The target was a type II secretion system chaperone protein: MTQIYDASPKELAAMAQRYLRDGILSRATYCYERLMYLGCLRRTGYLRLALVYTKQGKDNAAERVLNRYRAIYKY

The starting nanobody, numbered sequentially along its chain, was: QVQLQESGGGLVQPGGSLRLSCAASGDTSNTLEVGWYRQSPGKQRELVATIKLGGITKHVYSVKGRFTISRENAKNAWYLQMNSLKPEDTGVYYCHALSVESYDSWGQGTQVTVSS

Modelled complex:
Amino acid sequence: MTQIYDASPKELAAMAQRYLRDGILSRATYCYERLMYLGCLRRTGYLRLALVYTKQGKDNAAERVLNRYRAIYKY
Amino acid sequence: QVQLQESGGGLVQPGGSLRLSCAASGDTSNTLEVGWYRQSPGKQRELVATIKLGGITKHVYSVKGRFTISRENAKNAWYLQMNSLKPEDTGVYYCHALSVESYDSWGQGTQVTVSS
């Protein structure tokens, strides 16, 4: 099993979706944040990260990610 | 896919009140933000208010203290309570949702007319 710290961007994206589906929010957060740091976070990934932050009560982080999303993807 | 239907518009005198409703069909668990927009004749559609999934609301300056956006506890409906209505509030009011899978969804609009 690929360790989260050794995962490629493709593996990170798959793991993030699985962790989010399973409600393992802290691990989902790590994967999405890592993807964003690497420049590999796709359009739906920004919205899923905002969702994960919101479920964790991290409203400021969710707002920052949504603002970043809107700056990149208009309408 | 989220589908939105507005209701509650109508004709009202200045100083009156209306409550707009936005009903959603489909799964709303991935809806991150809902907003009310309005469009007056000859003008572009403008934002009125938003509410995020976490409950944070924002209202444009022209409606602060008069309008309140809210979410029904069942999470399939959103409201815009409009008090102290003015003729310049006249327009078509649209519900908008930002969702993870559907991105942007719009209702067909409900007419609000404030008679002078």
């Amino acid at each position: 099993m690929t360790q989260i710290y050794d995962a490629s961007p493709k593996e990170l994206a798959a793991m993030a979706q699985r962790y989010l589906r399973d409600g393992i929010l802290s691990r989902a957060t790590y994967c999405y944040e890592r993807l964003m740091y690497l420049g590999c976070l796709r359009r739906t990934g920004y919205l899923r990260l905002a969702l994960v932050y919101t479920k964790q009560g991290k409203d400021n982080a969710a707002e920052r990610v949504l603002n970043r999303y809107r700056a990149i993807y208009k309408y | 896919q989220v589908q939105l239907q507005e209701s509650g518009g109508g004709l009202v005198q200045p100083g009156g009140s209306l409550r707009l409703s936005c009903a959603a069909s489909g799964d709303t668990s991935n809806t991150l933000e809902v907003g009310w927009y309005r469009q007056s004749p000859g003008k572009q559609r403008e934002l009125v208010a938003t509410i995020k999934l976490g409950g944070i609301t924002k209202h444009v300056y022209s409606v602060k203290g008069r309008f309140t956006i809210s979410r029904e506890n069942a999470k399939n409906a959103w409201y815009l309570q409009m008090n102290s209505l003015k003729p310049e509030d006249t327009g078509v009011y649209y519900c908008h949702a930002l969702s993870v899978e559907s991105y942007d969804s719009w209702g067909q609009g409900t007419q609000v007319t404030v008679s002078s």

All structures and binding effects here are computational predictions, with no experimental measurements behind them.

## Candidate 1: Position 103

Y103→R, in the binder's CDR3, was predicted to impair binding. The tyrosine had packed against target R43, T44 and L47. Arginine hydrogen-bonded to T44 but lost L47 and put a positive charge beside R43, probably a poor trade. Elsewhere, binder E101 lost its salt bridge to target R48. The starting design remained the incumbent.

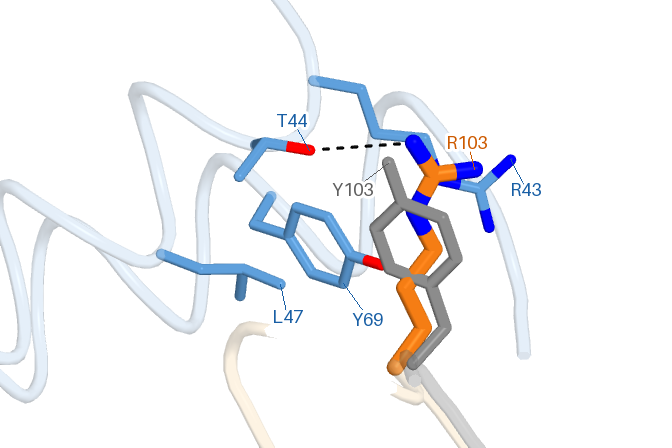
Y103→R near target R43, T44, L47 and Y69, with the old side chain in gray, the new one in orange and target residues in blue. The close-ups each come from a single predicted structure, whose polar contacts are dashed; only those that persist from model to model count as bonds in the text.

## Candidate 2: CDR1 and position 99

N30→K + L32→I + E33→A + S99→H was predicted to destabilize the complex severely, leaving no reliable pose. Binder N30 and S99 had only grazed the target, whereas L32 had packed against target L47, A50 and L51, and E33 had formed a salt bridge with R70. Disturbing those firmer contacts may have mattered, but the mutations were not tested separately.

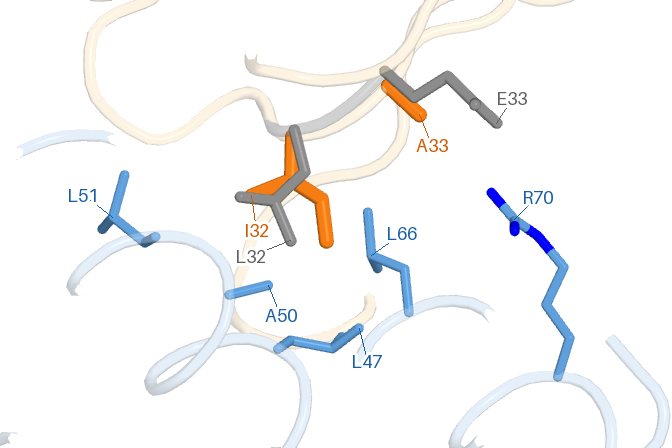
L32→I + E33→A beside target L47, A50, L51, L66 and R70.

## Candidate 3: Position 54

G54→S, in CDR2, was predicted to improve binding, and it became the incumbent. Glycine and serine both just brushed target T54 and D59, so the contacts did not explain the gain. Serine is less flexible than glycine and may have steadied the loop.

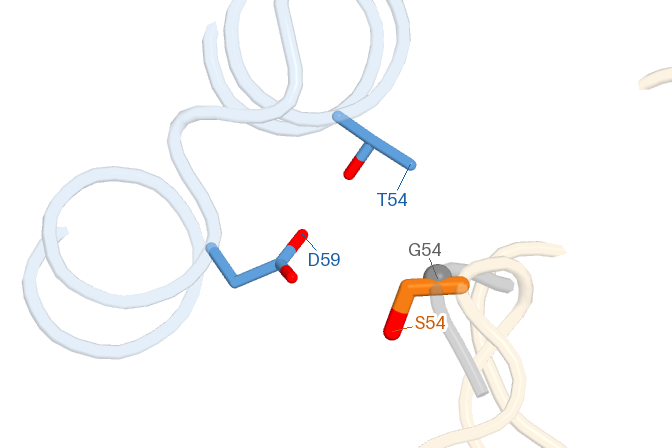
G54→S next to target T54 and D59.

## Candidate 4: Position 33

With E33→R in CDR1, binding was predicted to diminish sharply. The glutamate's salt bridge to target R70 gave way to two positive side chains close together. Binder K52 no longer sat near R70, but that relief apparently did not make up for the lost bridge in this setting. The incumbent stayed.

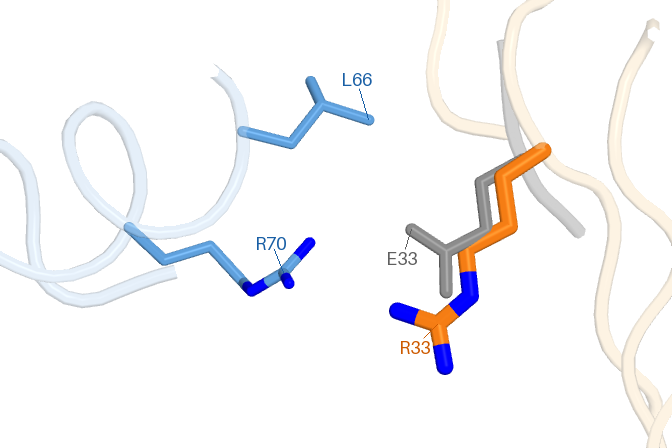
E33→R with target L66 and R70.

## Candidate 5: CDR3 and position 28

T28→I + S99→R + V100→I + D104→S was predicted to stabilize the complex. In CDR3, the larger I100 kept valine's contacts with target L47 and R48 and also reached the hydrophobic L51. Position 104 exchanged a salt bridge to target R43 for a hydrogen bond to the backbone of Y75. R99 still only skimmed target L47, and position 28 in CDR1 made no lasting contact.

Elsewhere, the binder's framework residues Y37 and W106 gathered against target Y75, and K52 gained contact with L66, while L53 lost T54. The added packing plausibly helped, though no single mutation could take the credit. All four were carried forward.

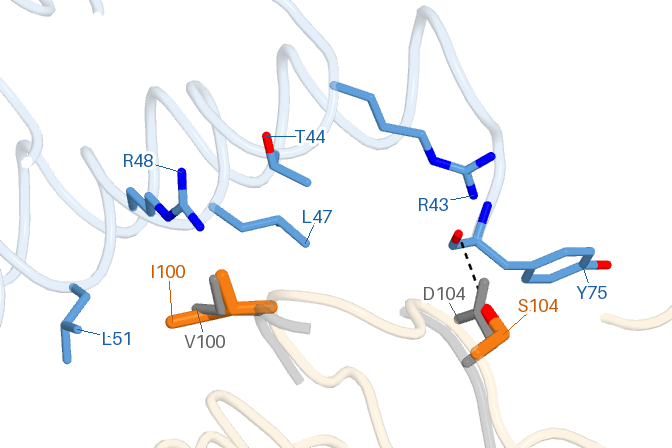
V100→I + D104→S among target R43, T44, L47, R48, L51 and Y75.

## Candidate 6: Four positions in CDR3

L98→Y + R99→K + I100→M + S104→Y was predicted to impair binding badly, and no dependable pose emerged. Binder L98 had rested against target L47 and Y69, I100 against L47, R48 and L51, and S104 had bonded to the Y75 backbone. The bulkier tyrosines or the flexible methionine may have spoiled that fit. The incumbent was kept.

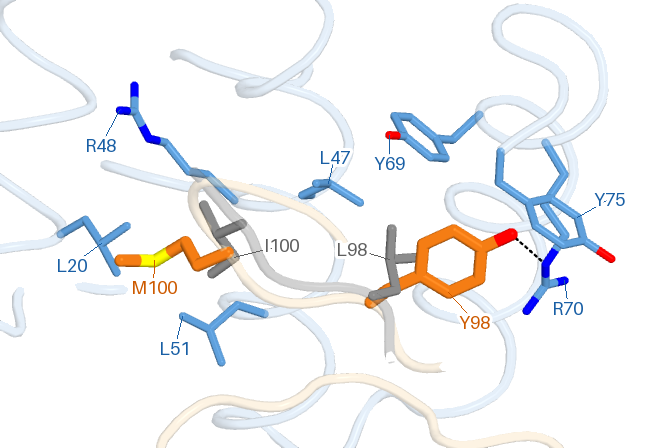
L98→Y + I100→M around target L47, R48, L51, Y69, R70 and Y75.

## Candidate 7: Position 33 again

E33→R, now made on the newer incumbent, was predicted to diminish binding. The arginine gave up the salt bridge to target R70 and packed on Y75 instead. Binder H96 and L98 also met Y75, but Y37 and W106 left it and S104 lost its hydrogen bond. This reshuffling apparently did not repay the lost bridge, and E33 stayed.

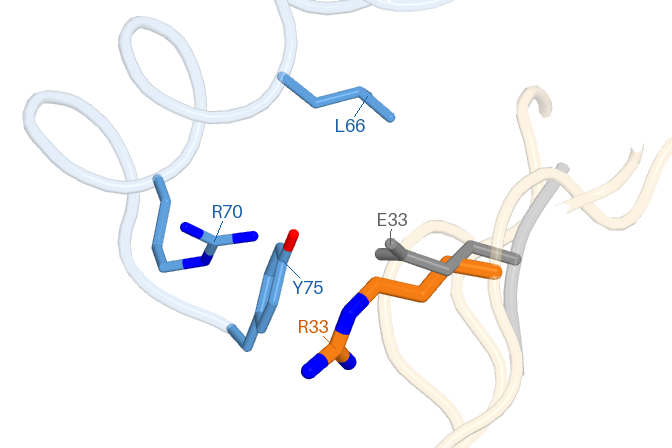
E33→R alongside target L66, R70 and Y75.

## Candidate 8: Position 103 again

Y103→E was predicted to destabilize the complex greatly. The glutamate made a salt bridge with target R43 and a hydrogen bond to Y69, but gave up tyrosine's packing on T44 and L47. Binder Y37 and S104 also lost their hold on target Y75, and K52 left L66. Both charged replacements had now lost L47, suggesting that covering this leucine mattered more than matching R43's charge. The tyrosine was retained.

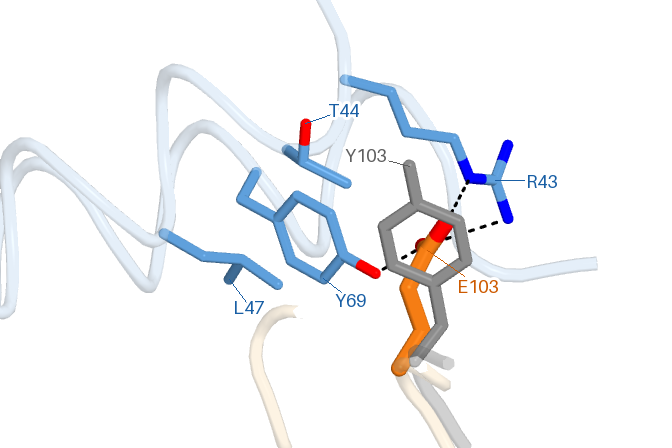
Y103→E near target R43, T44, L47 and Y69.

## Candidate 9: CDR1 and CDR3

For L32→G + E33→V + E101→D + S104→K, binding was predicted to diminish steeply, with no trustworthy pose. Glycine removed the side chain that had covered target L47, A50 and L51, and valine could not form a salt bridge with R70. The mutations also shortened the binder's acidic partner for target R48 and replaced the serine bonded to Y75. Any of these could have contributed, and none was kept.

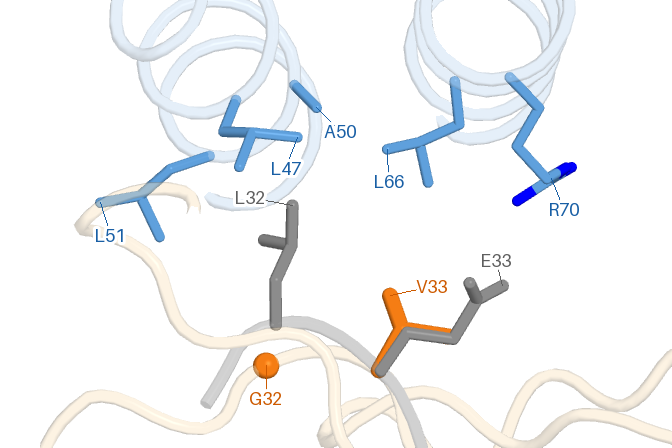
L32→G + E33→V overlaid on the incumbent's pose, with target L47, A50, L51, L66 and R70.

## Candidate 10: CDR1 and CDR2

T31→I + E33→R + K52→T + K58→D was predicted to boost binding. This time binder R33 packed along target L66 and R70 and hydrogen-bonded to the backbones of L66 and Y75, despite the like charge of R70. In CDR2, both lysines surrendered salt bridges to target E63. T52 still packed against E63, while D58 placed a negative charge near it. I31 made no persistent contact.

Binder L32 also gained target L66, L53 regained T54, and S54 formed a hydrogen bond to D59, although S104 lost its bond to Y75. Since E33→R alone had twice been unfavorable, its companions evidently mattered. Perhaps shortening K52, which had occupied L66, made room for the arginine and removed a nearby positive charge. The whole set became the incumbent.

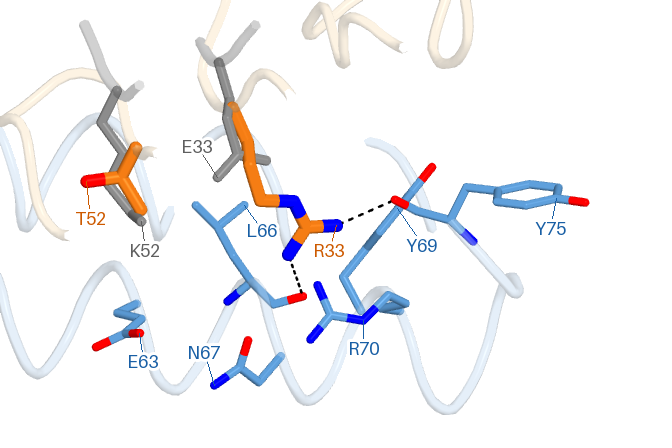
E33→R + K52→T among target E63, L66, N67, Y69, R70 and Y75.

## Candidate 11: All three loops

L32→E + L53→A + S54→G + Y103→S was predicted to impair binding heavily and yielded no credible pose. A charge replaced the binder leucine lying against target L47, L51 and L66, where burying it would probably be costly. The other mutations trimmed side chains that had met target T54, D59 and the patch around R43 and L47. The incumbent was unchanged.

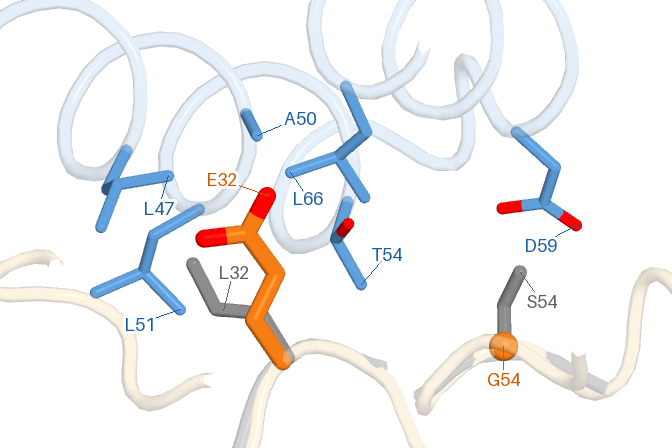
L32→E + S54→G overlaid on the incumbent's pose, with target L47, A50, L51, T54, D59 and L66.

## Candidate 12: Positions 32, 58, 96 and 104

L32→N + D58→S + H96→Y + S104→R was predicted to destabilize the complex markedly, and its pose was unresolved. Polar asparagine was probably a poor match for the target leucines around binder position 32. Larger side chains at 96 and 104 may also have crowded target Y75. Any benefit from removing D58's charge near target E63 was hidden, and the set was dropped.

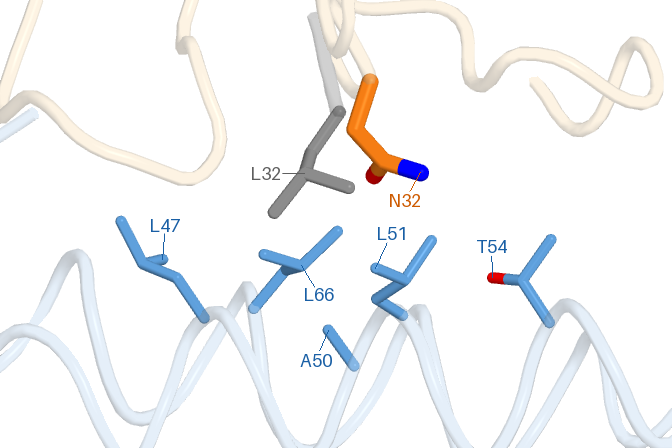
L32→N overlaid on the incumbent's pose, with target L47, A50, L51, T54 and L66.

## Candidate 13: Another residue at 103

Y103→G was predicted to diminish binding drastically. The incumbent's tyrosine packed on target R43 and L47 and hydrogen-bonded to T44. Glycine could supply none of these side-chain contacts, and no convincing pose remained. This reinforced the case for keeping the ring.

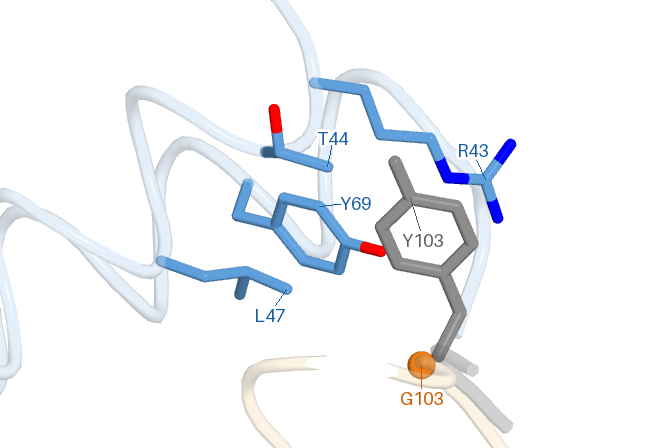
Y103→G beside target R43, T44, L47 and Y69.

## Candidate 14: Another residue at 33

With R33→G, the complex was predicted to be strongly destabilized, and no pose could be trusted. Glycine removed the like charge near target R70, but also the packing on L66 and R70 and the side chain's reach to the L66 and Y75 backbones. Those contacts appeared to outweigh the repulsion, so R33 stayed.

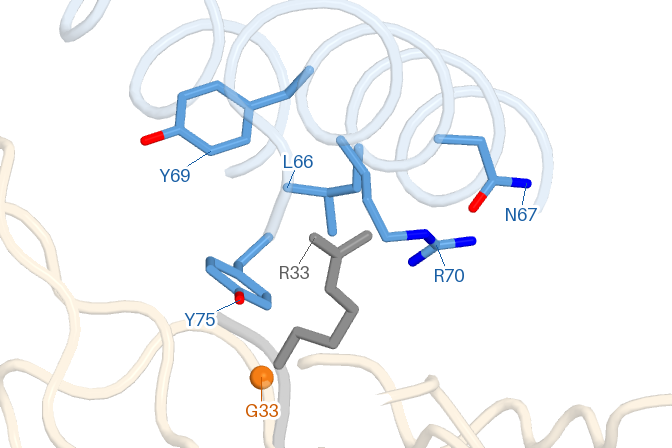
R33→G overlaid on the incumbent's pose, with target L66, N67, Y69, R70 and Y75.

## Candidate 15: Positions 32, 52, 54 and 98

L32→R + T52→N + S54→N + L98→F was predicted to impair binding severely, without a reliable pose. Arginine brought a charge to the site among the target's leucines, and phenylalanine added bulk where binder L98 had met target L47 and Y69. The asparagines replaced compact CDR2 residues touching target E63 and D59. The cause could not be isolated, and the incumbent held.

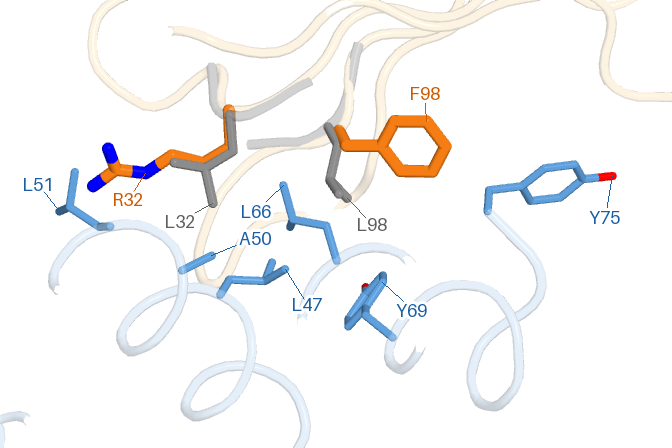
L32→R + L98→F overlaid on the incumbent's pose, with target L47, A50, L51, L66, Y69 and Y75.

## Candidate 16: Four charged residues

R33→E + T52→K + L53→K + S104→D was predicted to diminish binding substantially, again with no dependable pose. Binder positions 33, 52 and 104 returned to their starting residues, but the incumbent's R33 contacts were sacrificed, and lysine replaced the leucine that packed on target T54. The old residues may have needed their old neighbors, such as binder K58. Nothing was carried forward.

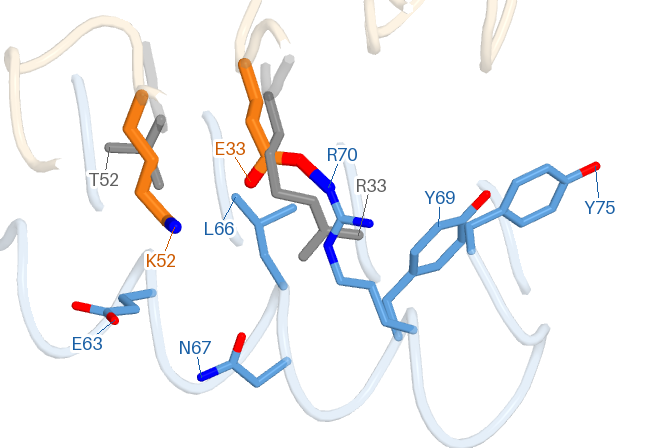
R33→E + T52→K near target E63, L66, N67, Y69, R70 and Y75.

## Candidate 17: CDR3 and position 54

S54→D + L98→F + Y103→F + S104→P was predicted to destabilize the complex greatly, leaving its arrangement uncertain. Aspartate put a negative charge where binder S54 had hydrogen-bonded to target D59. F103 kept the ring but lacked the hydroxyl, a likely partner for target T44. Extra bulk at 98 and a rigid proline at 104 may also have distorted CDR3. The incumbent remained.

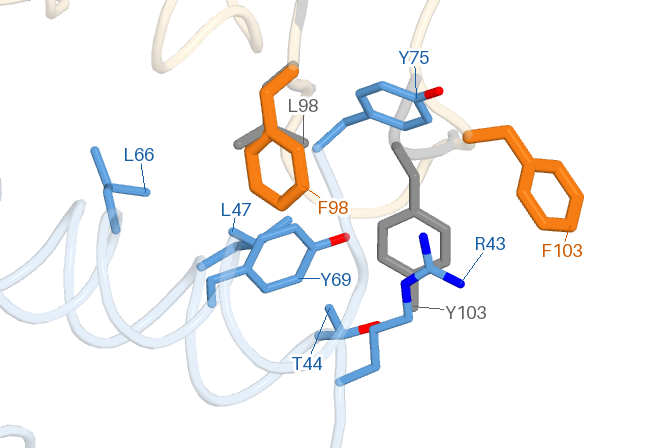
L98→F + Y103→F overlaid on the incumbent's pose, with target R43, T44, L47, L66, Y69 and Y75.

## Candidate 18: Position 96

H96→M, at the base of CDR3, was predicted to impair binding sharply, and no credible pose was found. The histidine had packed against target Y75. Flexible methionine may have been a poor substitute for its flat ring, though that contact alone hardly explained so large an effect. H96 was kept.

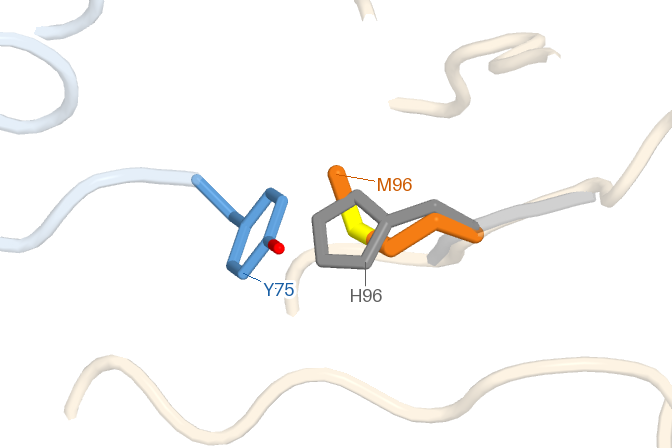
H96→M overlaid on the incumbent's pose, with target Y75.

## What the target wants

The best design was candidate 10, which included the mutations from candidates 3 and 5. It was predicted to improve binding greatly over the start, with a confidently modelled interface.

Its sequence was: QVQLQESGGGLVQPGGSLRLSCAASGDISNILRVGWYRQSPGKQRELVATITLSGITDHVYSVKGRFTISRENAKNAWYLQMNSLKPEDTGVYYCHALRIESYSSWGQGTQVTVSS

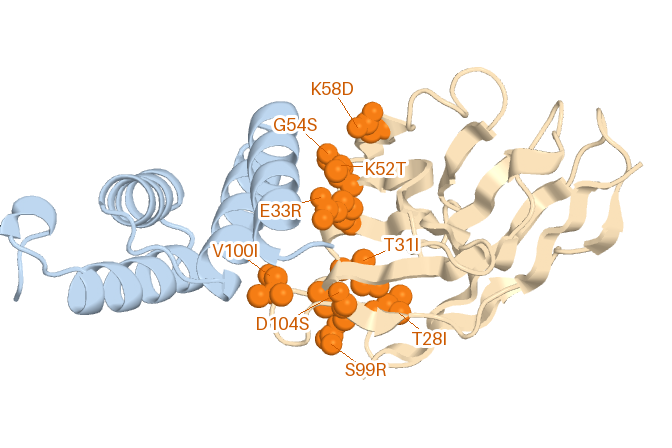
The final complex, with the target in pale blue, the binder in pale orange and side chains that differ from the start as orange spheres.

The predictions favored nonpolar cover for the target's helical patch of L47, L51, L66 and Y69, supplied by binder L32, L98 and I100. They favored tyrosine at 103, packing on target R43 and L47 and bonding to T44. Target Y75 was best served by the rings of binder Y37, H96 and W106. In CDR2, L53 and I56 provided packing, while the small, polar S54 bonded to target D59. Arginine at 33 was favored only once it arrived with I31, T52 and D58.

The predictions argued against shrinking or charging position 103, and against removing R33 or replacing H96 with methionine in the final setting. Replacing L32 or enlarging L98 also looked unfavorable, though both were tried only in combinations. Charge pairing alone was a poor guide: the predictions favored packing and hydrogen bonds that fit together, even at the cost of salt bridges.